# Binder replacements at a tyrosine-rich helical face with charged edges

The target is the Receptor L-domain domain-containing protein from Pentatominae, and the binder is a small helical protein. The site poses a mixed chemical problem: aromatic rings that favor greasy or flat partners sit among acidic, basic and hydroxyl groups that favor polar ones.

Target sequence: MRALGKHTENRSTKMLSKGTTANLNQGNGGDYLIEINGNVLNVYGQGALRFIDRPWNTSKAKEVTTVKFSYLDFNYISLILGRVKYRFPKAENYCFVETNIYCLGQINALADIQGLTSLTIEKKGNPISEKEWRSYAIYRLSHWGLKTINESQVWTYN

Starting binder sequence: MTLEQLKKIYEIMEPGMDPEQKAELEHLMKMAEEAKDDPEKYNFILSIIKAILEEFDPEVVKRVLN

Backbone model:
Amino acid sequence: MRALGKHTENRSTKMLSKGTTANLNQGNGGDYLIEINGNVLNVYGQGALRFIDRPWNTSKAKEVTTVKFSYLDFNYISLILGRVKYRFPKAENYCFVETNIYCLGQINALADIQGLTSLTIEKKGNPISEKEWRSYAIYRLSHWGLKTINESQVWTYN
Amino acid sequence: MTLEQLKKIYEIMEPGMDPEQKAELEHLMKMAEEAKDDPEKYNFILSIIKAILEEFDPEVVKRVLN
């Protein structure tokens, strides 16, 4: 995407380092941020995925309970979920913002996250929101321990 | 929406489905039959069946369900 990113002369890249917004980066495929902030791992932008295995402070990584993916394609996220769980073993809350989740089958990849307890899929940038995905997610994931979807308690059945 | 409507949609789509898709939908329809006395569970299962059928062919689902 580099050349297509128009390079993407993406001035908003610097705005990301300020922790404010990534929205102006949609035409700039190089912008990214990955950081631990308290109990939250923020994974922002496609380029962040290659840094999942950076030398994190061990005690901080073990305190991460929430992983938030923003502005990167779910199909690439799904390939590295095992690495995320390995590096952040207490991660049980997963949030997806602008991740292009568009079909029910993609939800099945989340079953590979042992201990997934809370799932948030934001409506914006996730075409699956136009479908009845909550019922499907409960159907596929509640057996694995899912308790909340978009902050609502899951009732469930086998 | 009713289980009978969803069964009609399934009958239209079933020839194009692989065996795993067929088995999943038939299992869900059996679950819905067994849940008829529990409206919340029944409608929850119907929404799953509908979601799967819509991914396969949303236009058929739309036309049968009006």
């Amino acid at each position: 995407m580099r050349a297509l990113g128009k390079h993407t002369e993406n001035r908003s890249t610097k705005m990301l380092s300020k922790g404010t917004t990534a929205n102006l980066n949609q035409g700039n495929g190089g912008d990214y941020l990955i950081e631990i902030n308290g109990n939250v791992l923020n994974v922002y932008g496609q380029g962040a995925l290659r840094f999942i295995d950076r030398p994190w402070n061990t005690s901080k990584a073990k305190e991460v309970t929430t992983v938030k993916f923003s502005y990167l394609d779910f199909n690439y996220i799904s390939l590295i979920l095992g690495r995320v769980k390995y590096r952040f073993p207490k991660a049980e809350n997963y949030c997806f913002v602008e991740t292009n989740i568009y079909c029910l089958g993609q939800i099945n990849a989340l079953a590979d996250i042992q201990g997934l307890t809370s799932l948030t899929i934001e409506k914006k940038g996730n075409p699956i929101s136009e479908k009845e995905w909550r019922s499907y997610a409960i159907y596929r994931l509640s057996h694995w321990g899912l308790k909340t979807i978009n902050e609502s308690q899951v009732w469930t059945y086998n | 929406m009713t289980l009978e409507q969803l069964k009609k949609i399934y009958e239209i789509m079933e020839p194009g489905m692989d065996p795993e898709q067929k088995a999943e939908l038939e299992h869900l329809m059996k679950m819905a039959e067994e849940a008829k006395d529990d409206p919340e569970k029944y409608n929850f299962i119907l929404s799953i069946i509908k979601a799967i059928l819509e991914e396969f062919d949303p236009e058929v689902v739309k036309r049968v369900l009006n």

On the target, Y136, Y139, S135 and I138 lie on helical surface, with R140 alongside. K131 and E132 add opposite charges in a neighboring loop, and W155 and Y157 form a separate aromatic loop patch. The starting binder meets this surface with helices 2 and 3. Its E24 pairs with R140 and Y139, L28 covers Y139, F44 sits against S135, I138 and W155, and E55 reaches K131 and L104. Between them, I48 lies on S135 and Y139, A51 on E132, and I52 on Y136.

All structures and outcomes here are computed, not measured: each effect comes from comparing the interface scores of modelled complexes. Each design is compared with the running best, which at first is the starting binder.

## 1. E40Y and A51L

Design 1 combines two helix 3 replacements, E40Y and A51L, and is predicted to be neutral, so the running best is unchanged. Residue 40 has only marginal contact with the target, near W155 as glutamate and near Y157 as tyrosine. L51 rests on target E132, just as A51 does. F44 gains contact with Y139, while S47 loses its hydrogen bond to S135. The added greasy surface probably finds little new to bury.

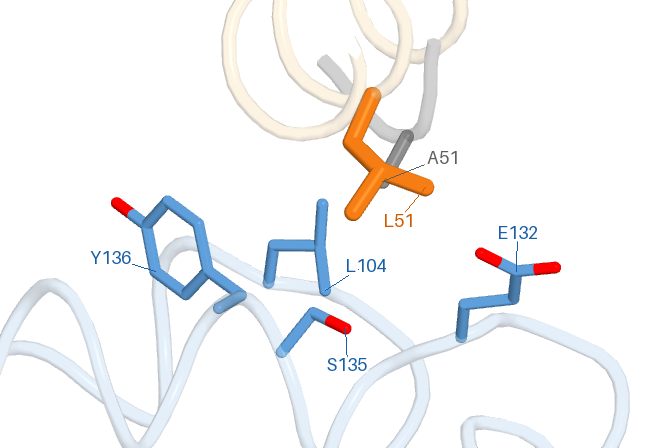
Close-up of A51L, with the old side chain in gray, the new one in orange and target residues L104, E132, S135 and Y136 in blue. The close-ups each come from a single predicted structure, whose polar contacts are dashed; some don't hold up in repeat predictions, and the text doesn't count them.

## 2. E20Y and I48V

Design 2 pairs E20Y on helix 2 with I48V on helix 3. It ranks far better than the running best, and both replacements are carried forward. Residue 20 has no steady target contact before or after. V48 keeps the contacts I48 had with S135 and Y139, and nearby F44 now also touches Y139. A slimmer side chain may suit position 48, but this design alone cannot say which replacement matters.

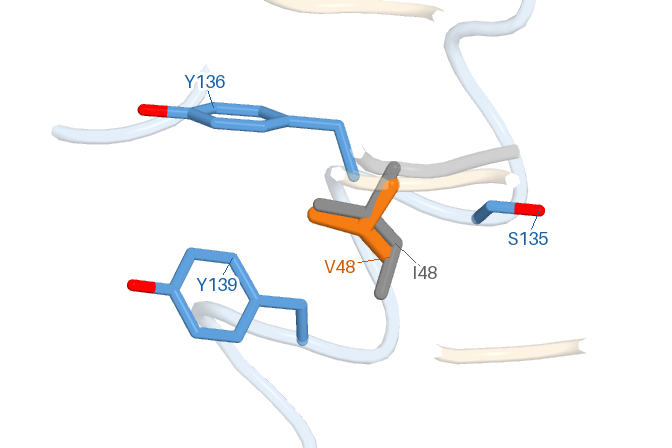
Close-up of I48V with target residues S135, Y136 and Y139.

## 3. F44Y and E55L

Design 3 makes two helix 3 replacements, F44Y and E55L, and is predicted to be strongly deleterious; neither is kept. Y44 still lies against S135, I138 and Y157 but loses Y139. L55 keeps L104 and gains Y136, yet gives up the salt bridge to K131 and the hydrogen bond to the backbone of L104. Leucine has no charge to offer a lysine, which may account for part of the drop, though the two effects are not separated.

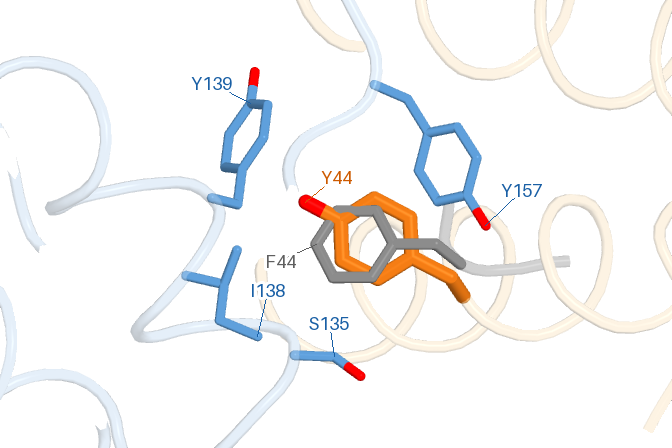
Close-up of F44Y with target residues S135, I138, Y139 and Y157.

## 4. V48L

Design 4 is the single replacement V48->L on helix 3, and its predicted affinity is far lower, so V48 stays. L48 actually touches more of the target, adding Y136 to S135 and Y139. Around it, however, F44 loses Y139, and the hydrogen bond from E24 moves from Y139 to Y136. The larger leucine probably disturbs its neighbors more than its own extra contact repays.

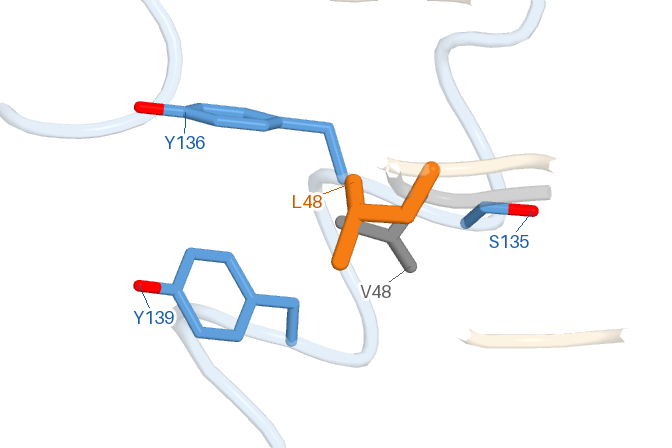
Close-up of V48L with target residues S135, Y136 and Y139.

## 5. E24W and F44M

Design 5 joins E24W on helix 2 to F44M on helix 3. It ranks far worse and is set aside. In the running best, E24 bonds to Y139 and forms a salt bridge with R140, while F44 lies on S135, I138, Y139 and Y157. The model settles on no reliable placement for the new complex, so there are no replacement contacts to read. Tryptophan cannot supply the negative charge that R140 meets in E24, a plausible part of the loss.

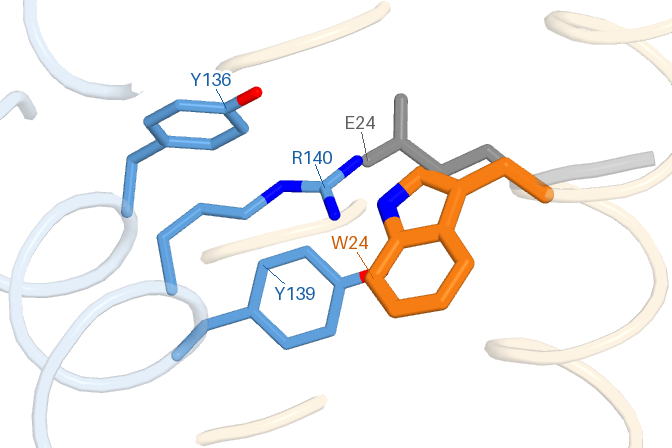
Close-up of E24W laid onto the earlier design's pose, with target residues Y136, Y139 and R140.

## 6. L28V and E55M

Design 6 replaces L28 with valine on helix 2 and E55 with methionine on helix 3, and is expected to hurt binding badly. The running best stands. L28 covers Y139; E55 holds K131 by a salt bridge and the L104 backbone by a hydrogen bond. The predicted arrangement of this variant is too uncertain to interpret. Methionine is uncharged, so the K131 salt bridge cannot survive, but the smaller residue at 28 may contribute too.

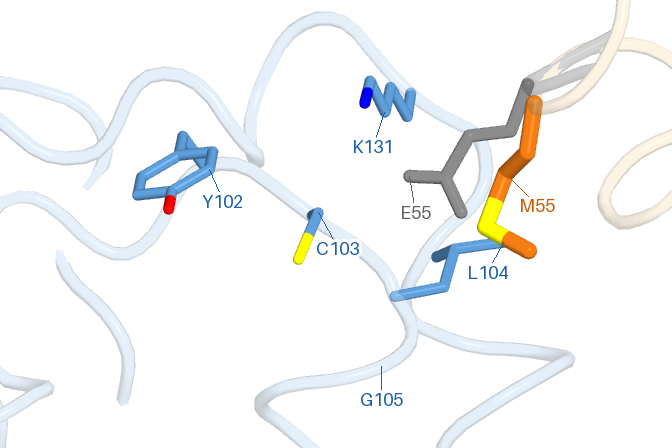
Close-up of E55M laid onto the earlier design's pose, with target residues Y102, C103, L104, G105 and K131.

## 7. A51F

Design 7 tests A51->F alone, on helix 3, and is predicted to be deleterious; A51 is retained. Alanine touches only E132. Phenylalanine spreads over L104, I128, K131, E132, W133 and Y136, and V48 also gains Y136. The contacts therefore look richer while the ranking falls. They do not explain the result, though the cost of fitting a large ring into a place held by a very small side chain is one possibility.

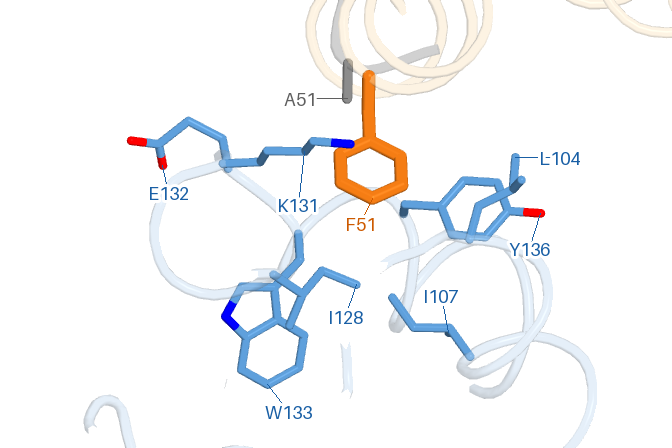
Close-up of A51F with target residues L104, I107, I128, K131, E132, W133 and Y136.

## 8. E24V and F44W

With E24V on helix 2 and F44W on helix 3, Design 8 ranks far worse than the running best and is not carried forward. The residues removed are the partner of R140 and Y139 and the aromatic lying across S135, I138, Y139 and Y157. Again the modelled pose is not dependable enough to show what V24 and W44 would touch. Valine leaves R140 without its acidic partner; whether the bulkier ring at 44 also does harm remains open.

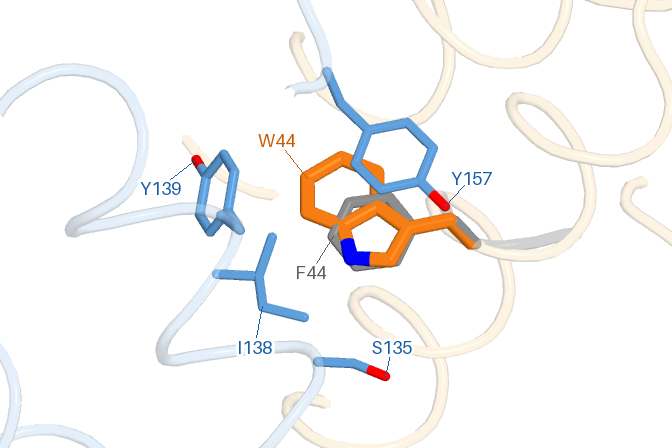
Close-up of F44W laid onto the earlier design's pose, with target residues S135, I138, Y139 and Y157.

## 9. Y20E

Design 9 reverses one earlier replacement, Y20->E on helix 2, and predicted affinity is essentially unchanged. The running best keeps Y20. Neither side chain makes a steady contact with the target, which fits the flat outcome. The comparison also clarifies Design 2: with E20 restored, the binder still ranks level with the running best, so the gain there appears to rest mainly on I48V.

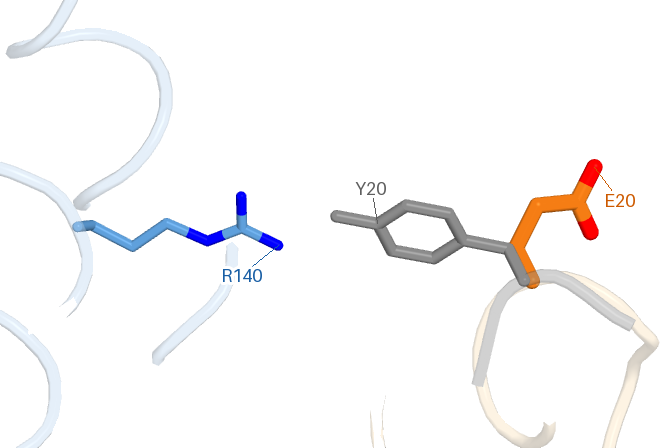
Close-up of Y20E with target residue R140.

## 10. I52L

Design 10 changes I52 to leucine on helix 3 and is predicted to be beneficial, making it the new running best. Both side chains lie against Y136, and they are equally greasy and equal in size, differing only in branching. The one listed shift is nearby, where the hydrogen bond from E24 passes from Y139 to Y136. Leucine's shape may suit this spot better, but the contacts give only a thin explanation.

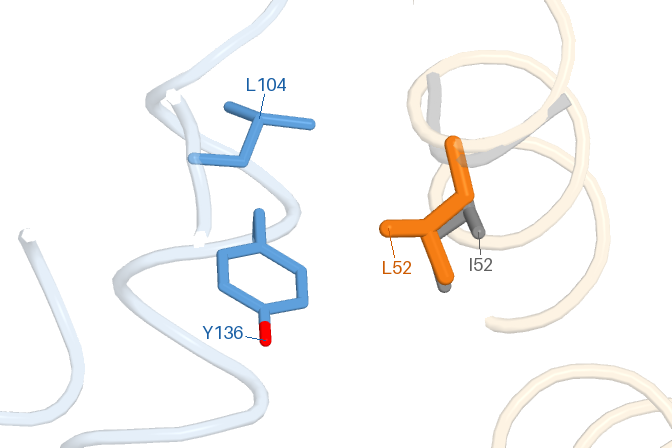
Close-up of I52L with target residues L104 and Y136.

## 11. F44S and L52Y

Design 11 brings together F44S and L52Y, both on helix 3, and predicted affinity is far lower; both are dropped. In the running best, F44 covers S135, I138 and Y139, and L52 covers Y136. No trustworthy pose emerges for the variant. Serine is small and polar, so it cannot replace the greasy surface of phenylalanine, a likely contributor, though the effect of Y52 cannot be judged separately.

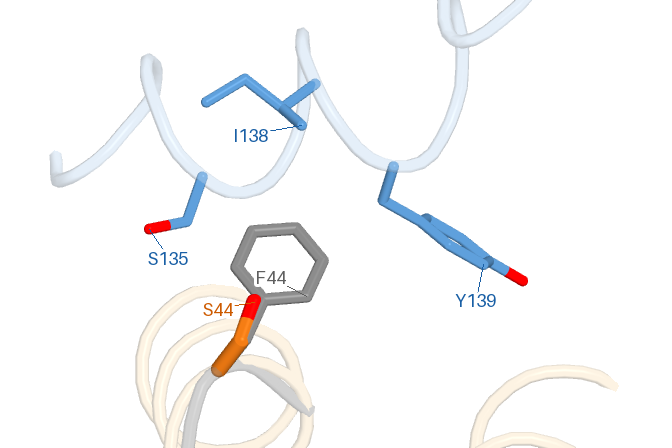
Close-up of F44S laid onto the earlier design's pose, with target residues S135, I138 and Y139.

## 12. E55D

Design 12 shortens one acid on helix 3, E55->D, and ranks worse, so E55 remains. Aspartate preserves the salt bridge to K131, the hydrogen bond to the L104 backbone, and contact with C103 and L104. What disappears is the packing against K131. Since the charge is the same, the likeliest difference is reach: the shorter side chain seems to serve this position less well.

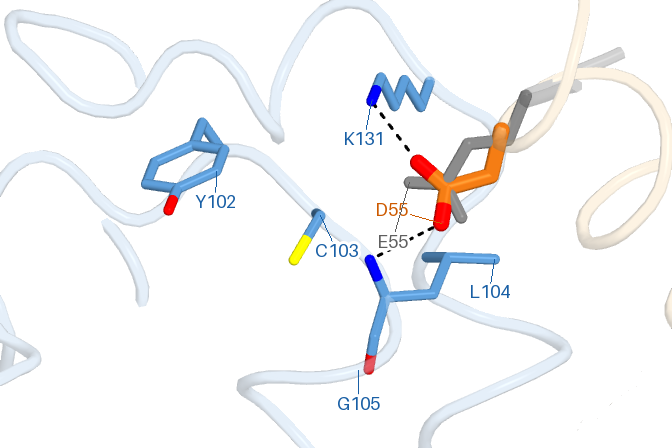
Close-up of E55D with target residues Y102, C103, L104, G105 and K131.

## 13. Y20F and F44M

Design 13 couples Y20F on helix 2 with F44M on helix 3 and is predicted to be deleterious. Neither is adopted. In the current running best Y20 hydrogen-bonds to R140; F20, lacking the hydroxyl, has no steady contact. M44 keeps S135 and picks up Y157 but loses I138 and Y139, and S47 no longer bonds to S135. Loss of the polar link and of the aromatic ring could each matter, and the pair does not separate them.

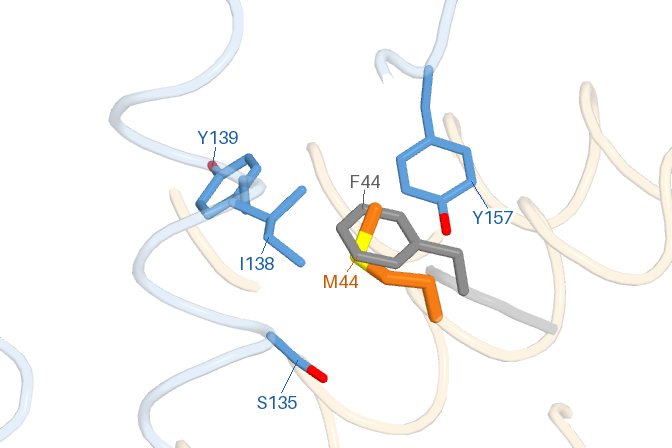
Close-up of F44M with target residues S135, I138, Y139 and Y157.

## 14. E24D and F44L

Design 14 combines E24D on helix 2 with F44L on helix 3, and it too ranks worse, leaving the running best in place. D24 maintains the salt bridge with R140 but loses its hydrogen bond and packing with Y136. L44 holds S135 and I138 and exchanges Y139 for Y157, while S47 loses its bond to S135. Keeping the charge at 24 is evidently not enough to offset the combined changes; the shorter acid and the missing ring are both candidates.

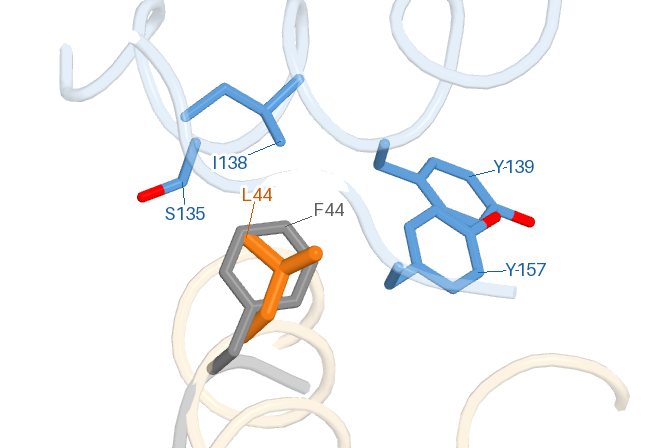
Close-up of F44L with target residues S135, I138, Y139 and Y157.

## 15. K50H

Design 15 replaces K50 with histidine on helix 3 and is expected to help, so H50 joins the running best. The lysine has no steady target contact, whereas the histidine hydrogen-bonds to E132. F44 also gains contact with W155. A polar ring beside an acidic residue is a sensible match, and this new bond is the plainest explanation for the improvement.

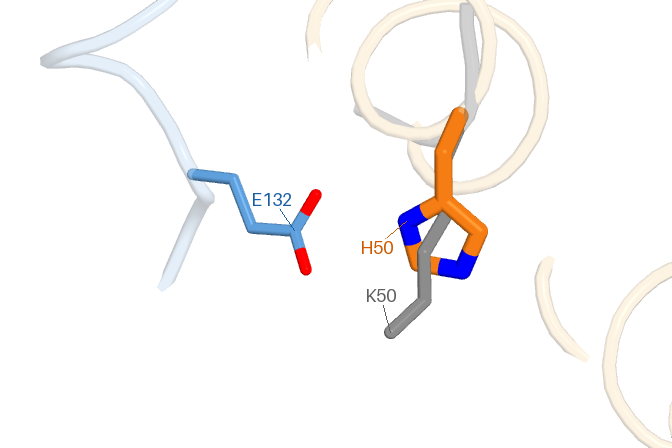
Close-up of K50H with target residue E132.

## 16. E24W and L28M

Design 16 places E24W and L28M together on helix 2 and is predicted to be strongly deleterious, so it is not kept. E24 bonds to Y136, packs on Y136 and Y139, and pairs with R140; L28 rests on Y139. The variant yields no pose clear enough to compare. Losing the acid opposite R140 is a probable cost, while the share due to M28 is unknown.

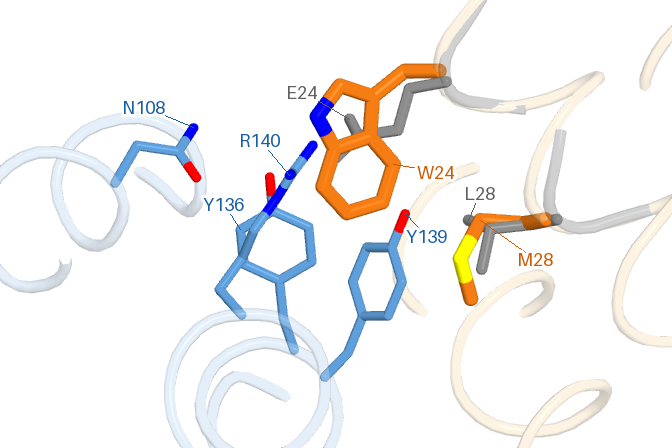
Close-up of E24W and L28M laid onto the earlier design's pose, with target residues N108, Y136, Y139 and R140.

## The overall best

Design 15 is the overall best. It carries E20Y, I48V, K50H and I52L, and ranks far better than the starting binder.

Final binder sequence: MTLEQLKKIYEIMEPGMDPYQKAELEHLMKMAEEAKDDPEKYNFILSVIHALLEEFDPEVVKRVLN

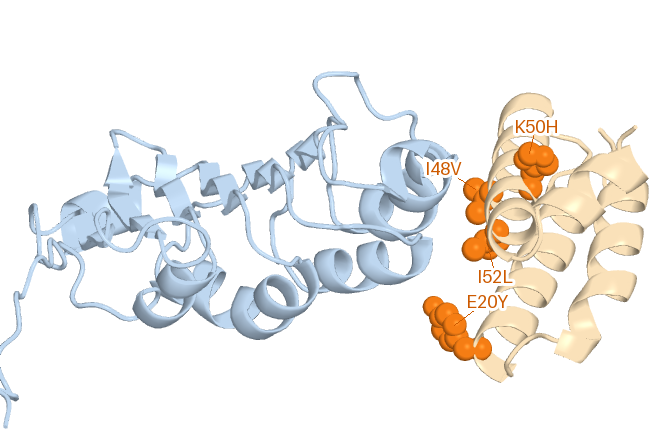
The whole final complex, with the target pale blue, the binder pale orange and the side chains that differ from the start shown as orange spheres.

## What this target wants from a binder

The predictions favor an acidic side chain at each end of the contact. At 55, glutamate answers K131 and the L104 backbone; even aspartate, tested alone, ranks worse. At 24, glutamate answers R140 and the neighboring tyrosines. Every replacement there lowers the ranking, but always alongside a second change, so that lesson is less certain.

Between them, the target's S135, I138 and Y139 appear to want phenylalanine at 44. Tyrosine, tryptophan, methionine, leucine and serine all appear in lower-ranked designs, though never alone. L28, over Y139, has similarly tentative support.

Size matters along helix 3. Position 48 favors valine over the larger isoleucine and leucine, and leucine is favored over isoleucine at 52 against Y136. Position 51 tolerates leucine, at least alongside E40Y, but not phenylalanine. At 50, histidine suits E132 better than lysine does. Position 20 looks permissive between glutamate and tyrosine, at least before I52L and K50H were in place.

The predictions advise against removing the acids at 24 and 55, enlarging 48, or filling 51 with a large ring. They also caution that more contact is not always better: V48L and A51F both touch more of the target and still rank lower.